Mutating a nanobody against an FMN-binding protein

The target is a pyridoxamine 5'-phosphate oxidase-related, FMN-binding protein from Actinomycetes, or possibly one domain of it.

Target sequence: MTTTRDEPHGKLPADHIAFLSGRRLGHLVTLRPNGWPHISNVLYHVDADQPIIRISVTDDRVKVRNLRQDPRAVLHVDGPDGWTWLAAEGIAELSPVAAQPDDPTVDELAEIYRSIRGEDHPDWSEFRTAMVAEKRLVLRIHIRRTYGLLRR

Starting nanobody, numbered sequentially along the chain: QVQLQESGGGLVQAGESLRLSCAASGGINSRFTMGWFRQAPGKEREFVASISEFLGLSYAMDFVKGRFTISRDNSKNTLYLQMNSLKPEDTAVYYCAAAKYYDVIGDADEFDYWGQGTQVTVSS

Every structure and every effect on binding described here is predicted by computation rather than measured.

The first step combines L57E in the nanobody's CDR2 loop with Y101R in CDR3, and is predicted to impair binding. In the starting design, Leu57 rests against the target's Arg24, and Tyr101 against its Thr58 and Glu134. Each new charge might seem to complement a target neighbor, but the mutant cannot be placed reliably on the target. Lost nonpolar surface may outweigh any attraction, although the two mutations cannot be judged separately. The starting design is kept.

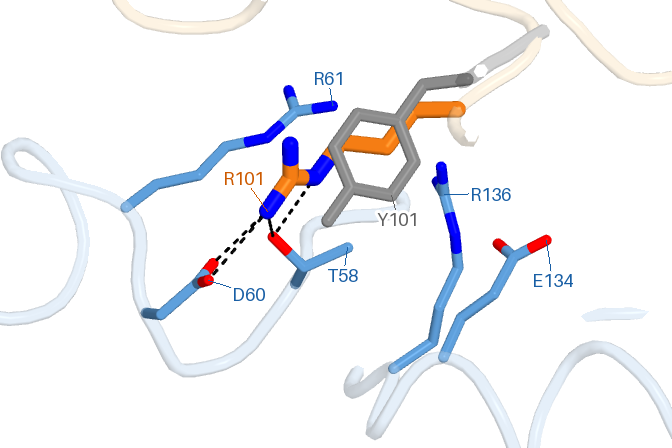
Y101R near the target's Thr58, Arg61 and Glu134, with the old side chain in gray, the new one in orange and target residues in blue. Throughout, dashed lines are the polar contacts of just the one model drawn; the description keeps to bonds found in a majority of the models.

The next step, F54M with L55M in CDR2, is predicted to leave binding about the same. Phe54 makes a backbone hydrogen bond to the target's Tyr113 and lies against His121 and Phe127. Met54 keeps the bond and touches Tyr113 and His121, but loses Phe127. Met55 extends the leucine's contact with Tyr113 to Leu43 and Ile116. These flexible, nonpolar side chains seem to trade one contact for another, and neither is adopted.

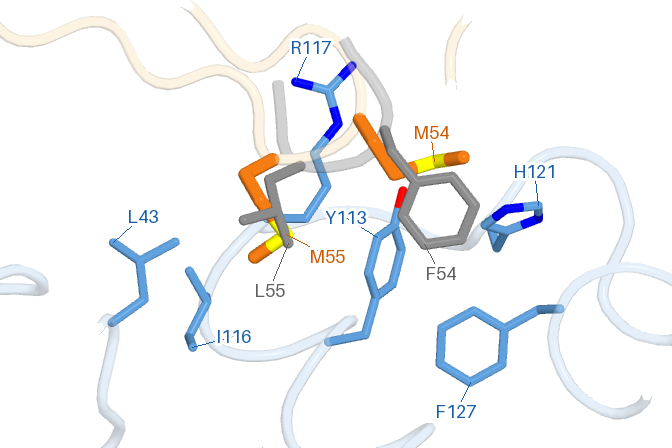
F54M and L55M among the target's Leu43, Tyr113, Ile116, His121 and Phe127.

Y101F alone is expected to have little effect on affinity. The ring still meets the target's Thr58 and Glu134 and now also touches Arg61, while the nanobody's Asp103 loses its salt bridge to that arginine. The tyrosine hydroxyl appears dispensable here, but removing it brings no advantage, so Tyr101 stays.

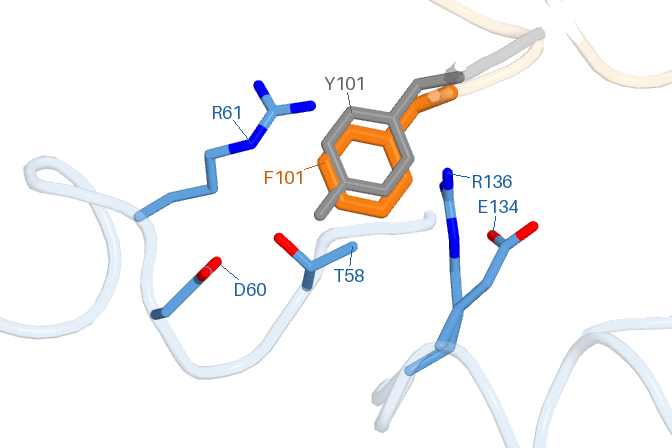
Y101F beside the target's Thr58, Arg61 and Glu134.

D103W, also in CDR3, is predicted to weaken binding. Asp103 forms salt bridges with the target's Arg61 and Arg136, and with tryptophan in its place no dependable complex emerges. A bulky, neutral ring is probably a poor substitute for a small carboxylate between positive charges. The mutation is discarded.

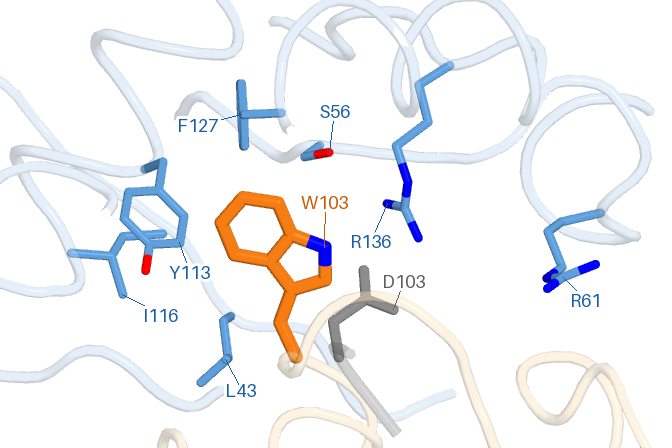
D103W with nearby target residues, including Arg61 and Arg136.

With Y59R in CDR2, predicted binding is essentially unchanged. Tyr59 lies against the target's Leu43, whereas the arginine only grazes Leu25, and the bridge from the nanobody's Asp103 to Arg61 disappears again. That bridge has now been lost twice at little cost, which suggests that Arg136 is the more important partner of Asp103. The starting design remains the best so far.

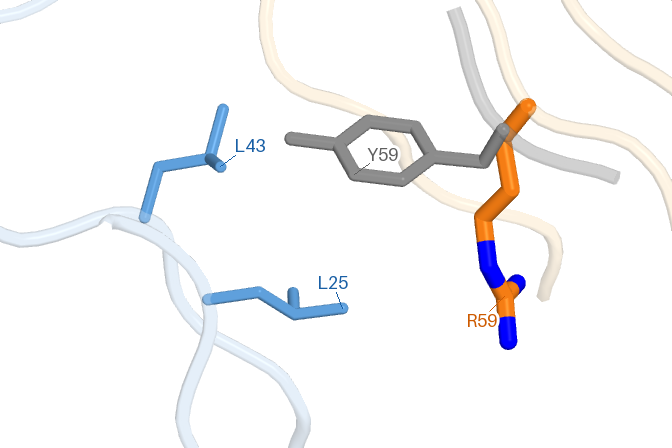
Y59R next to the target's Leu25 and Leu43.

The CDR2 mutation E53T is predicted to improve binding. Glu53 has no consistent contact with the target, and Thr53 merely brushes the target's Arg117, so the contacts do little to explain the gain. A small, neutral residue may suit the shape of the loop better. E53T is carried forward.

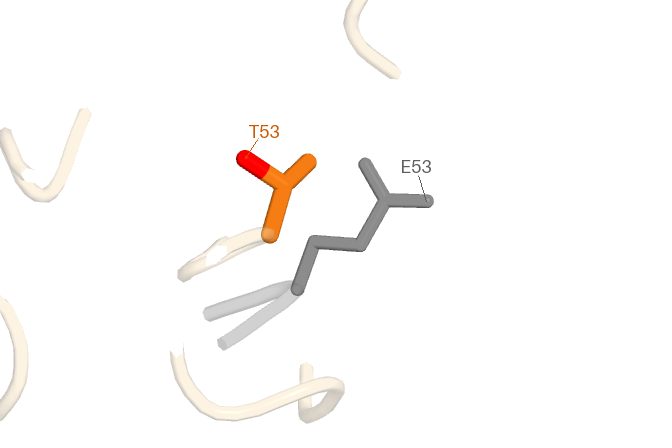
E53T, with no target residue close enough to be drawn.

Adding Y102N and E110R in CDR3 is expected to reduce affinity sharply. In the best design so far, Tyr102 lies against the target's Met131, Glu134 and Arg136, and Glu110 forms a salt bridge with Arg61. The double mutant has no convincing bound arrangement. It both replaces a broad ring with a short polar group and reverses a charge, and this step alone cannot show which matters more. Both mutations are dropped.

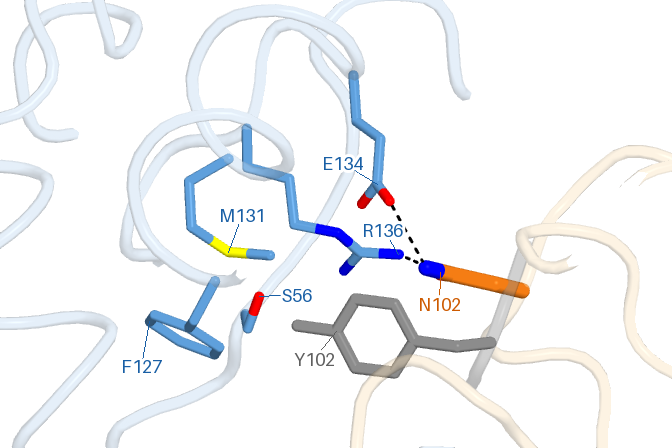
Y102N near the target's Met131, Glu134 and Arg136.

D103W, tried this time with Thr53 present, is predicted to impair binding severely. Here Asp103 pairs only with the target's Arg136, yet replacing it again leaves the nanobody without a reliable position. The result supports a role for this charge pair, though the bulk of tryptophan could also be responsible. Asp103 is retained.

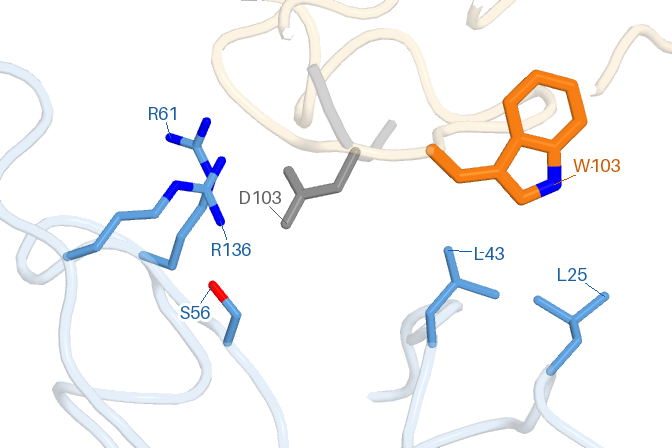
D103W in the Thr53 design, near the target's Leu43, Arg61 and Arg136.

F54W in CDR2, together with I105V in CDR3, is predicted to strengthen binding greatly. Trp54 preserves the phenylalanine's backbone hydrogen bond to the target's Tyr113 and its contacts with His121, Glu126 and Phe127. It also reaches Ala130 and adds a backbone hydrogen bond to Arg117. The shorter Val105 keeps the target's Leu25 and Leu43 but gives up Asn41 and Val42.

Elsewhere in the nanobody, Arg31 in CDR1 gains a salt bridge to Glu134, Leu57 settles against Arg24 and Tyr102 reaches Tyr113, while Tyr101 loses a hydrogen bond to Asp60. The larger indole plausibly covers this helical part of the target more fully, but the valine may also help the interface settle. The pair joins Thr53 in the best design so far.

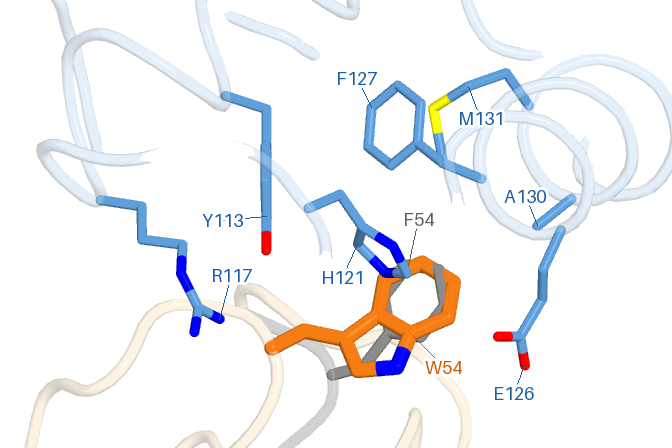
F54W among the target's Tyr113, Arg117, His121, Glu126, Phe127 and Ala130.

Combining L55V with Y101F is predicted to weaken binding considerably. Beforehand, Leu55 touches the target's Tyr113 and Ile116, and Tyr101 touches Thr58, Arg61 and Glu134. Afterward, the complex cannot be modelled with confidence. Because Y101F was tolerated earlier, suspicion falls on the valine, which is shorter and branches closer to the backbone. That earlier test used a different background, however, so this remains an inference. Neither mutation is kept.

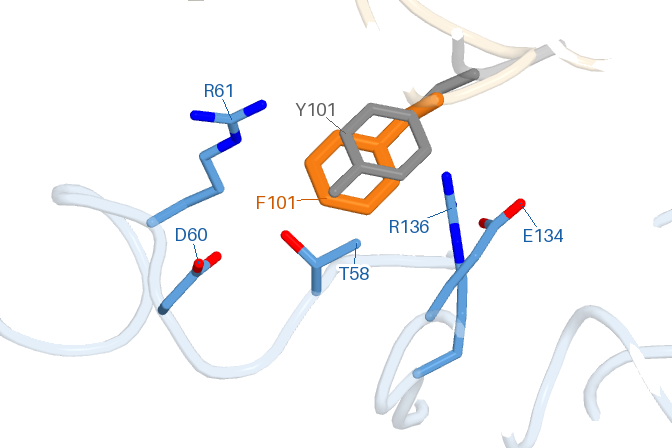
Y101F in the Trp54 design, beside the target's Thr58, Arg61 and Glu134.

Y59F paired with E110R is expected to enhance affinity. Tyr59 only skims the target's Leu25 and Leu43, whereas Phe59 sits firmly against both, as suits a nonpolar ring beside leucines. Glu110, by now only loosely touching Arg61 and Lys63, becomes an arginine that lies against Arg61, and the nanobody's Tyr101 loses its contact with that residue.

Like charges ordinarily repel, although arginines can stack their flat guanidinium groups, so Arg110 may be helpful or simply tolerated. Its acceptability here points toward Y102N as the likelier cause of the earlier setback. Both Y59F and E110R are carried forward.

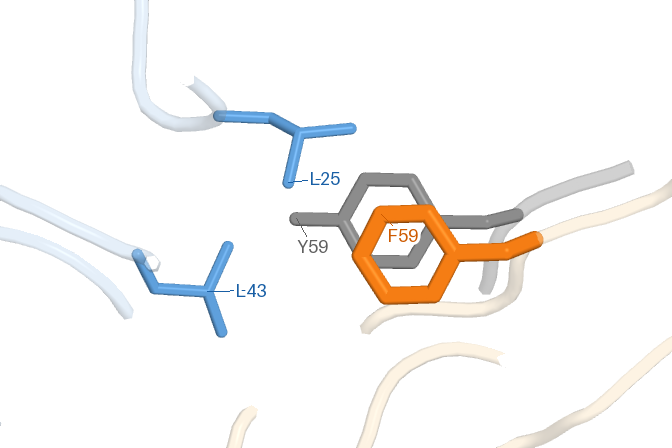
Y59F beside the target's Leu25 and Leu43.

The CDR2 pair G56Y and L57E is predicted to impair binding. Tyr56 makes no more than the glancing contact with the target's Arg117 that glycine did. Glu57 loses the leucine's contact with Arg24 and forms no lasting salt bridge, and the nanobody's Leu55 slips off Ile116. Again a glutamate near Arg24 brings no evident benefit, though losing the flexible glycine could also disturb the loop. The best design so far is unchanged.

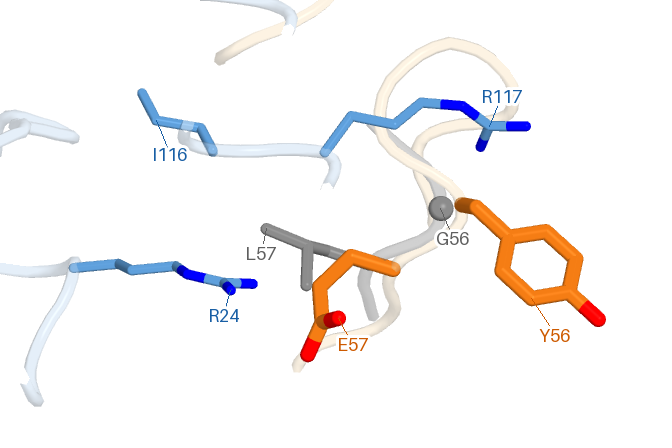
G56Y and L57E near the target's Arg24, Ile116 and Arg117.

L57Y makes little difference to predicted binding. The tyrosine touches the target's Arg24 more lightly than leucine does, which suggests that close packing at this spot is not essential. Leu57 stays.

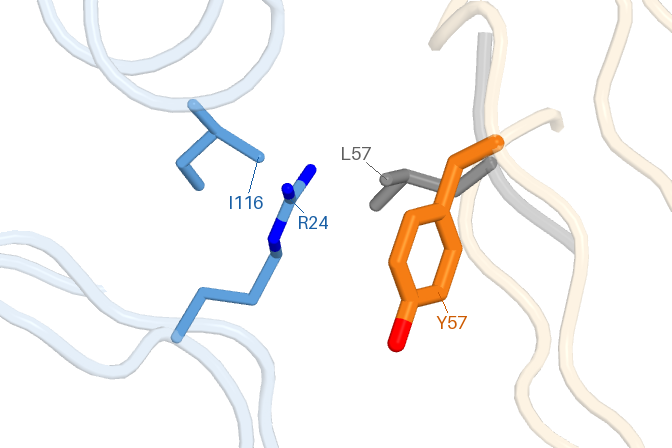
L57Y near the target's Arg24 and Ile116.

Restoring two original residues through W54F and R110E is expected to reduce affinity markedly. Phe54 holds on to the target's Tyr113, His121 and Phe127, but loses Glu126, Ala130 and the backbone hydrogen bond to Arg117. The nanobody's Leu55 also leaves Ile116, and Tyr102 leaves Tyr113.

Several contacts are gained: Glu110 forms a salt bridge with the target's Arg61, Tyr101 touches Arg61 and hydrogen-bonds to Asp60, and the nanobody's Asp107 bonds to the backbone of Asn41. These mostly polar gains apparently cannot make up for the losses around the target's helices. Together with the earlier gain, this favors Trp54 as an important residue, although it has never been changed alone. The reversions are set aside.

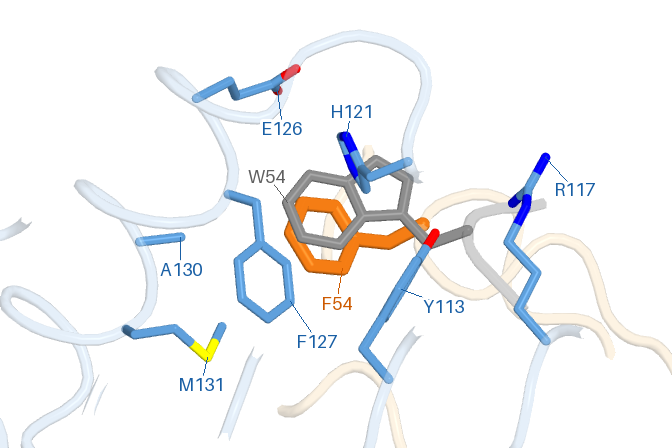
W54F among the target's Tyr113, Arg117, His121, Glu126, Phe127 and Ala130.

L55N with F59L is predicted to weaken binding substantially. Asn55 abandons the target's Tyr113 and Ile116 and only brushes Arg24 and Arg117, while Leu59 has no stable contact in place of the ring's hold on Leu25 and Leu43. The nanobody shifts, so that Trp54 lies against Tyr113, Val105 makes a backbone hydrogen bond to Asn41, and Tyr101 leaves Thr58. The likely cost is the loss of nonpolar contact at both mutated positions, and Leu55 and Phe59 are retained.

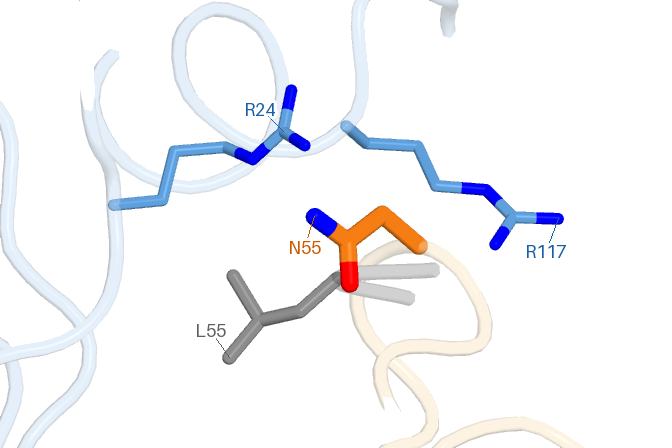
L55N near the target's Arg24 and Arg117, with the old nanobody laid onto the new pose.

L57W with Y102M is predicted to impair binding greatly. Trp57 meets the target's Leu43 instead of Arg24, and the nanobody's Leu55 loses Ile116. Met102 keeps the tyrosine's contacts with Tyr113 and Phe127 but not those with Met131 and Arg136. A slender side chain seems unable to span what the ring does, though the bulky tryptophan may share the blame. Neither mutation is adopted.

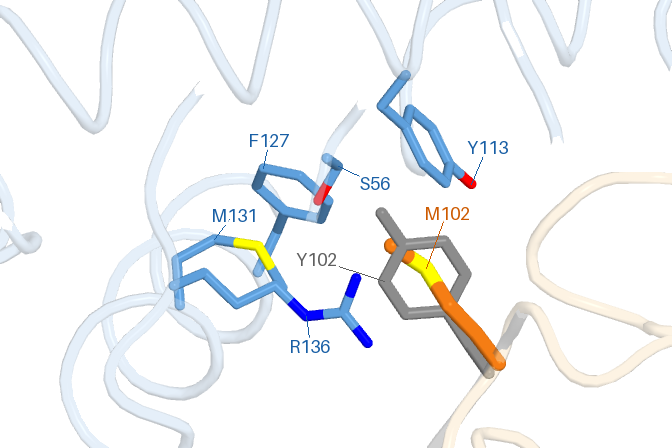
Y102M among the target's Tyr113, Phe127, Met131 and Arg136.

The best design overall carries E53T, F54W, Y59F, I105V and E110R. It is predicted to bind far more strongly than the starting nanobody, and its interface is modelled with confidence.

Final sequence: QVQLQESGGGLVQAGESLRLSCAASGGINSRFTMGWFRQAPGKEREFVASISTWLGLSFAMDFVKGRFTISRDNSKNTLYLQMNSLKPEDTAVYYCAAAKYYDVVGDADRFDYWGQGTQVTVSS

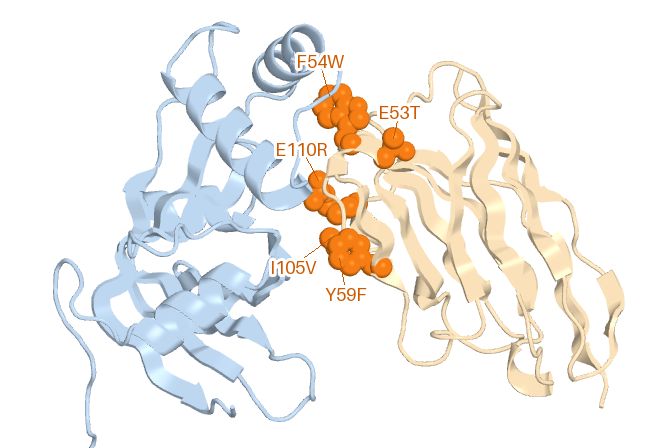
The final complex, with the target in pale blue, the nanobody in pale orange and the side chains that differ from the start as orange spheres.

For this target, the predictions favor broad aromatic and nonpolar contact with its helices. Tryptophan at nanobody position 54 covers His121, Glu126, Phe127 and Ala130, with backbone hydrogen bonds to Tyr113 and Arg117. Beside it, a small, neutral Thr53 makes its own backbone bond to Arg117 in the final model, and Leu55 supplies a nonpolar side chain long enough to meet Tyr113 and Ile116. Tyr102 spans Tyr113, Phe127, Met131 and Arg136. On the target's strands, Phe59 and Val105 share Leu25 and Leu43, and a ring at position 101 rests on Thr58 and the neighboring helical Glu134.

Among charged residues, the predictions most clearly favor keeping Asp103 opposite the target's Arg136. The nanobody's Arg31 also pairs with Glu134, but was never varied. A salt bridge to Arg61 appears optional, and position 57 accepts leucine or tyrosine near Arg24. The predictions disfavor tryptophan at 103 and, on the evidence of paired mutations only, shorter residues at 55, loss of the ring at 102, and glutamate at 57 or arginine at 101, even with an opposite charge nearby.